The binder covered a patch of TsaE, a tRNA threonylcarbamoyladenosine biosynthesis protein from Chloroflexota, where an exposed strand runs between a partly hydrophobic loop and a glutamate-rich helical stretch. The structures and effects on binding described here were all computed rather than measured, with each verdict reflecting a prediction model's rating of the interface.

Target sequence: MIILENKFEHFVNNKETLEETVISNSLKDTIELGLSIGKNISKENIILLSGDLGSGKTELVRSIVKGSGSDGFVRSPTFVLINNYDGPVKITHCDFYRMQEGLEEEEIGIEEYFDETATLIEWPERIAKGLPSDCVIIKIYFTKTENQRKFLLYSSGKKSKKFIKGLE

Starting minibinder, 85 residues: MSEYLEEAKKAVKYNVKITFLLDDLLVTIDKGANTIRVTKLARGKKPVYETFSLADPEDVRKAFELVERLGADPDILAEIIRSAR

A model of the two together, with the target as the first chain:
């Protein structure tokens, strides 16, 4: 496994395994990845999105929501912490950028959405406890090439592994 | 601040449910249940919340009074609620 610089090493209390690396050379490539994820997403899936500001997390979310068949209005929810999008698959979109570190899941009530909606979480590093042990973890890195992004897709359980393998 | 307010107004207009931060309060507007929930954040403690019906003008007034009593601006909440209707 290639070790890349990351602000967070682990997000869940379970082994995180790199399953796939995707190189995006353009906004179009990132949209296509998001559409593929959205086409395959279900209420059992929880996707953690880690990356610096401007890495493309919200654009990926927008493409995932579109790929799922939802007409939801997706913006960076830095003031709005949680958006719920209706559609063939209900989607909960969280962005915890503005929250203090160590905030617990119980304090914001996001557990009510697990297994009821597909859950997409930007800035998961703000949550100290309470994230489920079986999550898809997507770490997004800038590269030396302008407009290029590297997406590392990790599984941490059977559901997340099956999901990533199904994107092929 | 007005940029953030406009984002919240658009989100509540188009989305079935949103949760936003108003100072140290979490406010959830649920258009499906037609409710407002106000949650006081308390690190390391069980949060305290109260839920109000959007269909009842008296409940809406109570929600504004709670928000103001807890130190946040009820006029911001009022603008967001108008965008939900």
């Amino acid at each position: 496994m290639i070790i890349l610089e990351n602000k967070f090493e682990h997000f869940v209390n379970n082994k995180e395994t790199l399953e796939e690396t995707v190189i995006s050379n353009s906004l179009k490539d990132t949209i296509e990845l998001g559409l593929s994820i959205g086409k395959n997403i279900s209420k059992e899936n929880i996707i953690l999105l880690s990356g610096d500001l401007g890495s493309g997390k919200t654009e990926l979310v927008r493409s995932i929501v579109k790929g799922s068949g939802s007409d939801g209005f997706v913006r960076s929810p830095t003031f709005v912490l949680i958006n719920n999008y209706d559609g063939p698959v209900k989607i909960t979109h969280c962005d915890f950028y503005r929250m203090q570190e160590g905030l617990e899941e119980e304090e914001i009530g996001i557990e009510e959405y697990f297994d009821e909606t597909a859950t997409l979480i930007e800035w998961p590093e703000r949550i100290a406890k309470g994230l489920p042990s079986d999550c898809v973890i997507i770490k997004i890195y800038f590269t030396k090439t302008e407009n290029q992004r590297k997406f590392l897709l990790y599984s941490s359980g059977k559901k997340s592994k099956k999901f990533i393998k199904g994107l092929e | 601040m007005s940029e953030y307010l406009e984002e919240a107004k658009k989100a509540v207009k188009y989305n079935v449910k949103i949760t936003f931060l108003l100072d140290d309060l979490l406010v959830t507007i649920d258009k499906g249940a037609n409710t407002i929930r106000v949650t006081k954040l308390a690190r390391g403690k069980k949060p305290v919340y109260e839920t109000f019906s959007l269909a009842d003008p008296e409940d809406v007034r109570k929600a504004f009074e709670l928000v103001e009593r807890l130190g946040a601006d009820p006029d911001i909440l009022a603008e967001i609620i108008r965008s939900a209707r």

The binder's first strand paired with the target backbone along F79 to N84. Its first helix lay over target F73 and F79, and a later loop reached target E107.

The first candidate combined E7K in the first helix with T19I in the first strand, and was far inferior to the starting design by the score. Binder E7 had grazed target R75, while T19 had paired with the backbone of target L81 and I82. The altered binder could not be placed reliably, and neither swap could be blamed alone.

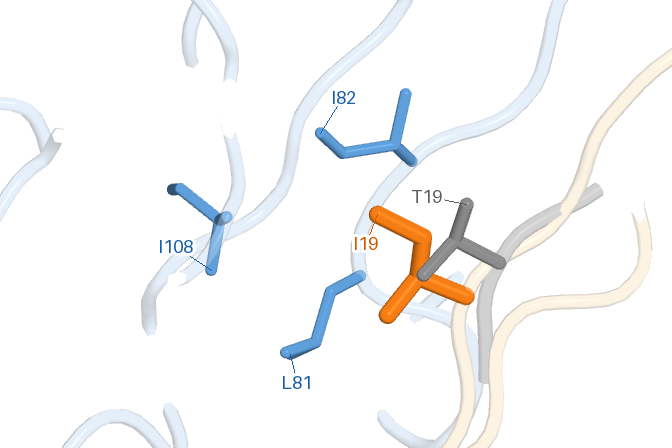
T19I beside target L81, I82 and I108, with the old side chain gray, the new one orange and target residues blue. In every panel, a dashed line is a polar contact in that particular model; some don't hold up in repeat predictions, and the text doesn't count them.

Pairing T19I with the loop swap L41S also gave a far inferior score. Binder L41 had only brushed target E107, and again no dependable complex emerged. Suspicion fell on the shared T19I, though it was never tested alone.

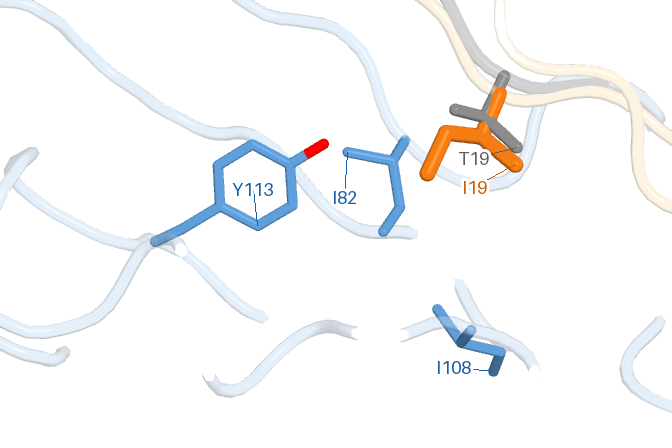
T19I with target I82, I108 and Y113.

A8V and K10A, both in the first helix, were together superior by the score and gave the current lead. Binder A8 had rested against target F79, and K10 against target F73, whereas their replacements made only glancing contacts. Those lighter contacts did not explain the gain.

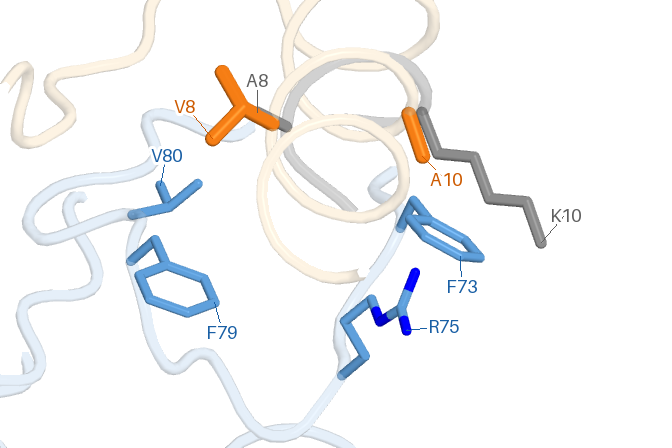
A8V and K10A near target F73, R75, F79 and V80.

With I18T in the first strand, the score was superior again, and the swap was kept. Isoleucine had leaned on target N83; threonine settled against target V80 instead, and binder K46 gained contact with target E106. A smaller side chain may have seated the strand more comfortably.

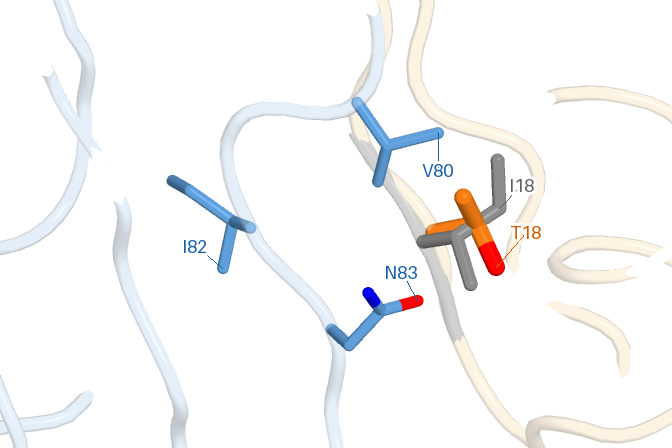
I18T among target V80, I82 and N83.

T28I, in the second strand, scored as superior and joined the current lead. Neither side chain touched the target consistently, so any benefit was probably indirect, perhaps through the binder's own sheet. Binder P47 gained contact with target I108, while binder R37 lost its salt bridge to target E112.

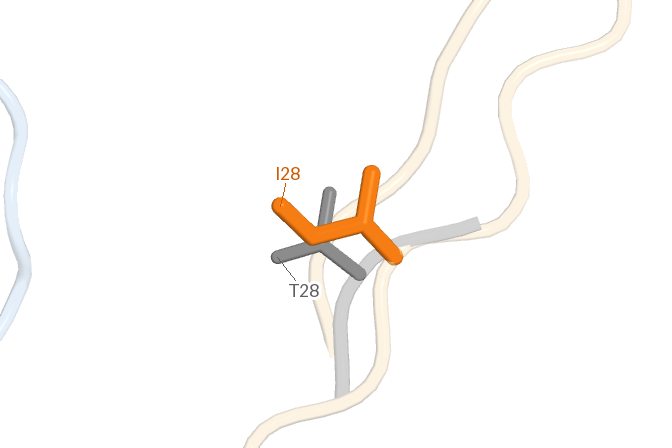
T28I, with no target residue near enough to draw.

The helix swap E3I was inferior by the score and was dropped. Both side chains lay against target F79, so the extra hydrophobicity found no new partner. Elsewhere, binder F20 lost contact with target V80.

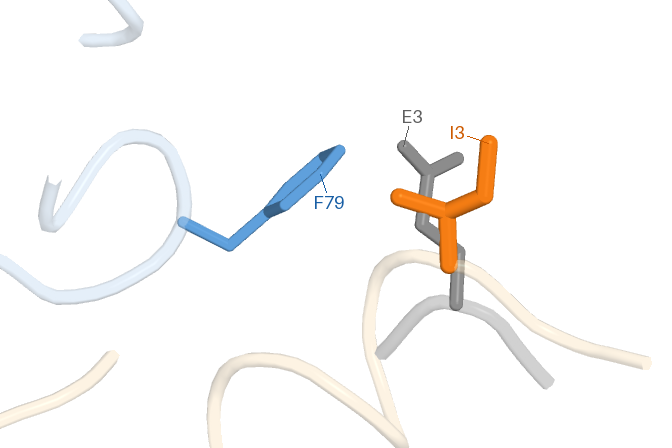
E3I next to target F79.

A11L, further along that helix, produced a superior score and was carried forward. Alanine had scarcely reached target V80 and N83, whereas leucine nestled against target F73, R75 and V80. The larger hydrophobic side chain plausibly filled space that alanine had left open.

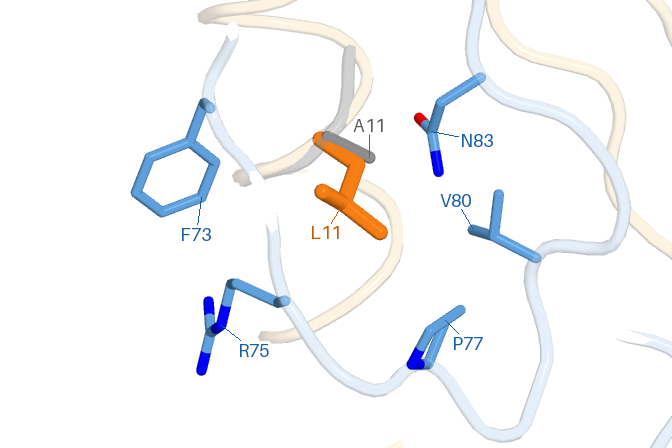
A11L amid target F73, R75, P77, V80 and N83.

The T19V candidate was far inferior to the current lead by the score. Valine preserved the backbone bonds to target L81 and I82 and added side-chain contact with target L81 and Y113, but binder E7 lost its hold on target T78. Because valine nearly matches threonine in shape, the missing hydroxyl was the likely cause.

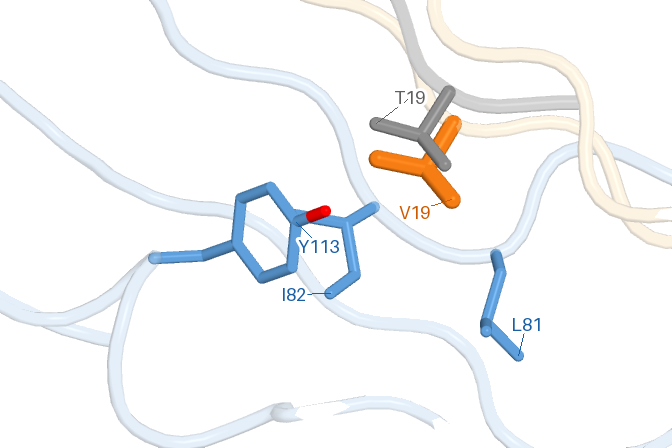
T19V alongside target L81, I82 and Y113.

K17Y and F20Y, both in the first strand, made a candidate far inferior by the score. Binder Y17 retained lysine's hydrogen bonds to target N84 and Y113 but not its salt bridge to target E112. Binder Y20 touched target F79 as well as V80. Losing a positive charge beside an acidic helix may have hurt, although the two effects could not be separated.

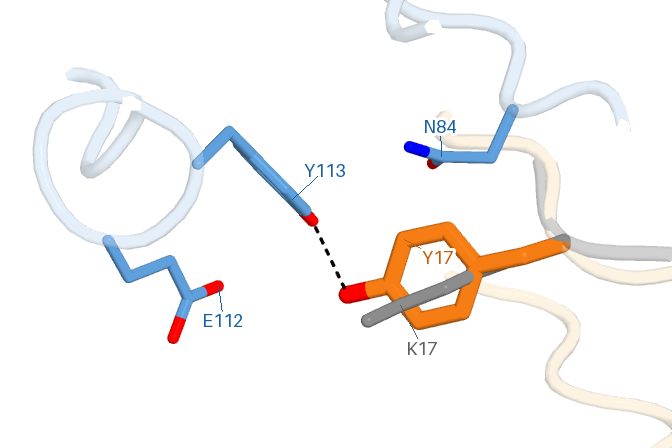
K17Y near target N84, E112 and Y113.

For T19G, the score was far inferior. Glycine kept the backbone pairing but gave up side-chain contact with target I82, and it probably loosened the strand. Like valine and isoleucine, it lacked the hydroxyl, which suggested a need for a small, polar, branched residue, though no partner for that hydroxyl was evident.

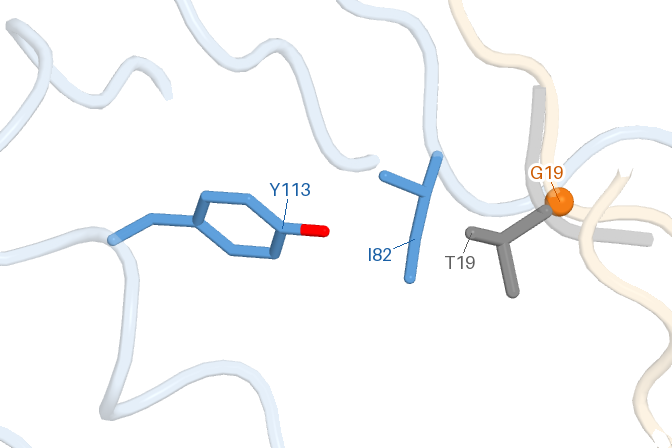
T19G beside target I82 and Y113.

The neighbouring swap F20V proved inferior by the score. The phenylalanine ring had pressed against target V80, while valine only skimmed target F79 and V80, presumably being too short to cover that hydrophobic spot.

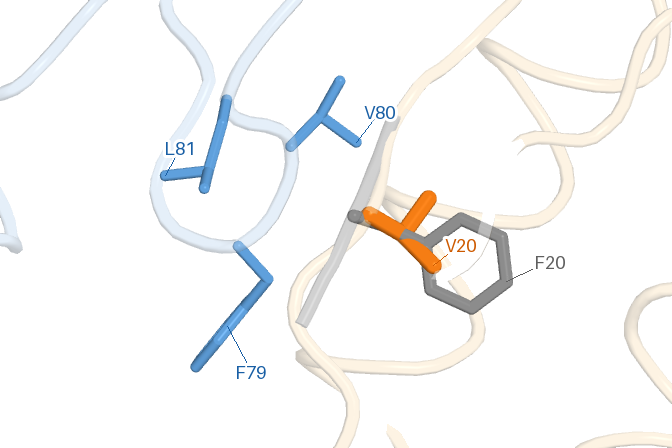
F20V with target F79, V80 and L81.

E7D in the first helix was superior by the score, and this candidate became the current lead. Glutamate had hydrogen-bonded to the backbone of target T78, F79 and V80. Aspartate kept the F79 bond, hydrogen-bonded to target T78 and formed a salt bridge with target R75; binder E3 also paired with target R98. The shorter acid apparently placed its charge better, even though binder K17 lost its bridge to target E112.

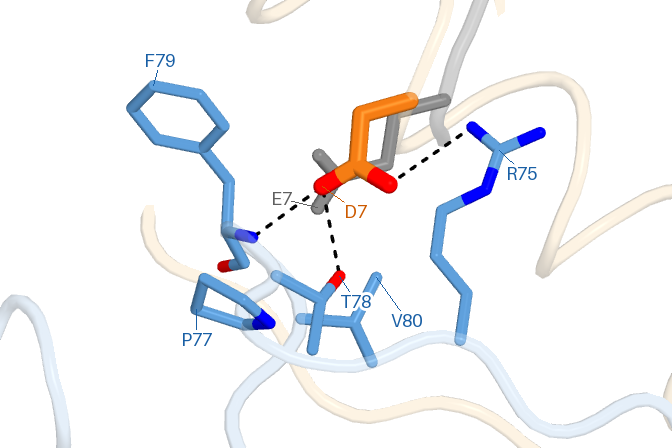
E7D among target R75, P77, T78, F79 and V80.

Combining L11Y in the helix with V16K in the following loop left the score far inferior. Tyrosine kept leucine's partners, reached target N83 and bonded to the backbone of target R75. Lysine formed a salt bridge with target D86, which valine had hardly met. However, binder V8 and F20 both lost target V80, and binder N15 lost its bond to target N83, so the new contacts may have displaced more useful ones.

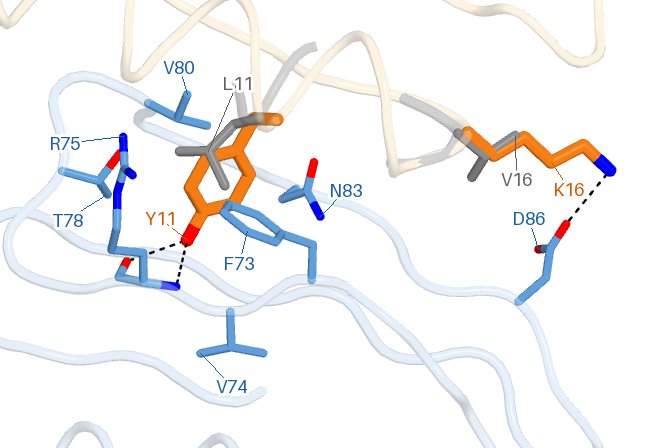
L11Y and V16K with target F73, R75, T78, V80, N83 and D86.

L26M, in the second strand, came out far inferior by the score. Leucine had sat at the fringe of target L81, E107 and I108, and methionine made firmer contact with L81. Meanwhile binder E3 lost target F79 and R98, hinting that the longer side chain shifted how the binder sat.

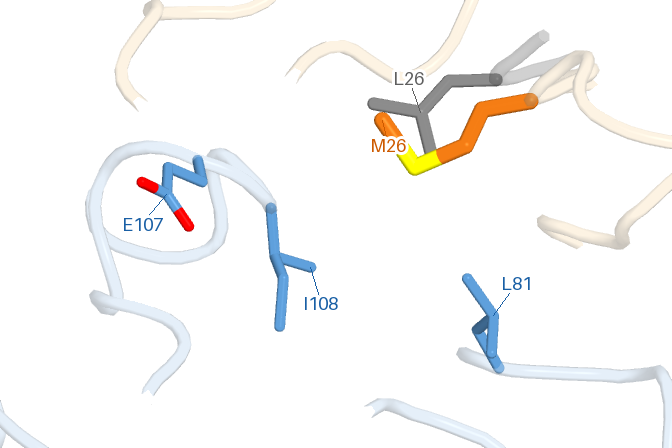
L26M near target L81, E107 and I108.

The loop swap G44E was inferior to the current lead by the score. Its backbone hydrogen bond to target E107 survived, but the binder helix lost its salt bridges to target R75 and R98. Adding a side chain may have strained a turn suited to glycine.

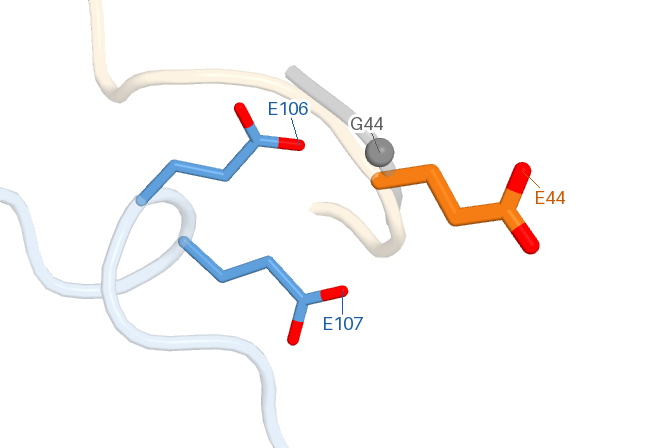
G44E beside target E106 and E107.

K17I, in the first strand, received a far inferior score. Isoleucine still paired with target N84 but could not offer lysine's hydrogen bond to target Y113. Since tyrosine had kept that bond in another poorly scoring candidate, lysine's charge or flexibility may also have mattered.

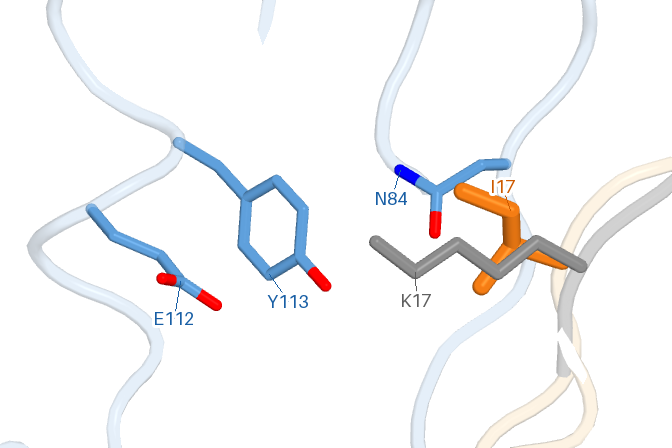
K17I with target N84, E112 and Y113.

With R43D in the loop, the candidate was far inferior by the score. Arginine had bonded to the backbone of target G102 and formed a salt bridge with target E107. Aspartate lost both interactions, and its negative charge was probably unwelcome on this acidic surface.

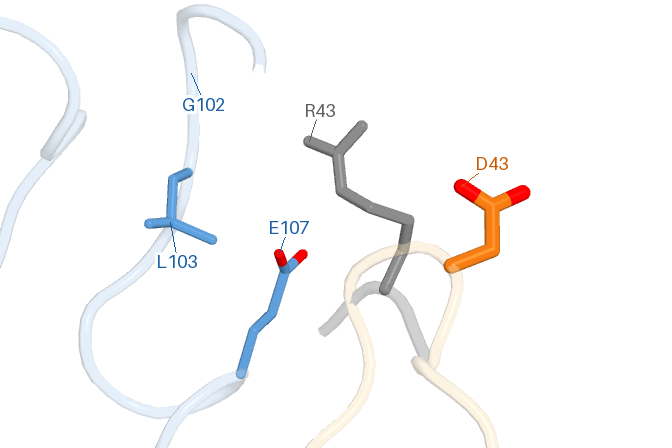
R43D near target G102, L103 and E107.

G44S likewise scored as far inferior. The backbone bond to target E107 persisted, while binder E3 lost target F79 and R98. Neutral serine fared worse than glutamate had, which pointed to glycine's conformational freedom more than to charge repulsion.

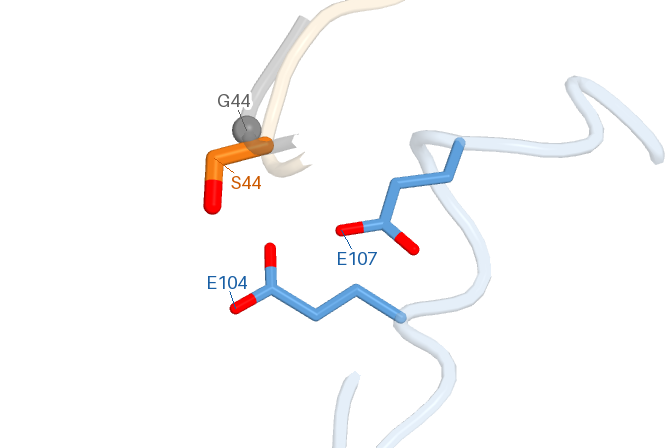
G44S alongside target E104 and E107.

The best design overall was the E7D candidate, which also carried A8V, K10A, A11L, I18T and T28I. It was far superior to the start by the score, and its interface was predicted with confidence.

Final sequence: MSEYLEDVKALVKYNVKTTFLLDDLLVIIDKGANTIRVTKLARGKKPVYETFSLADPEDVRKAFELVERLGADPDILAEIIRSAR

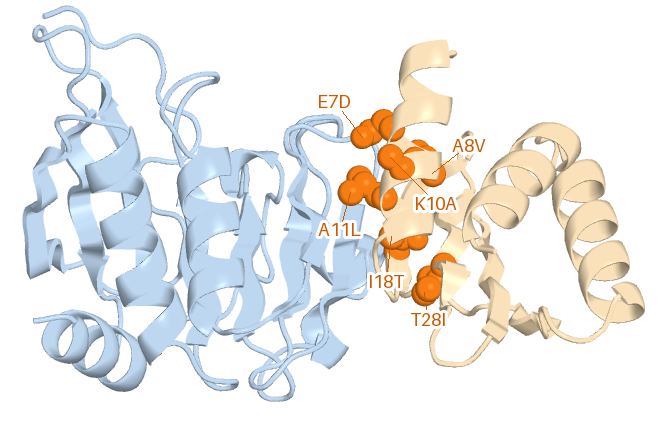
The final complex, with the target pale blue, the binder pale orange and side chains changed from the start as orange spheres.

The predictions favored a binder strand paired with target L81, I82 and N84. That strand did best with lysine at 17, threonines at 18 and 19, and phenylalanine at 20 over target V80. In the binder helix, they favored a short acid at 7 for target R75 and T78, leucine at 11 against target F73 and V80, and glutamate at 3 near target R98. The binder loop facing target E107 did best with a positive arginine at 43 and a flexible glycine at 44, and isoleucine at 28 helped from outside the interface.

The predictions argued against replacing binder T19 or G44, removing the positive charge at binder positions 17 and 43, shrinking binder F20 or lengthening binder L26. Extra local contacts were generally a poor trade when they came with a weaker modelled grip on the target's T78 to V80 loop.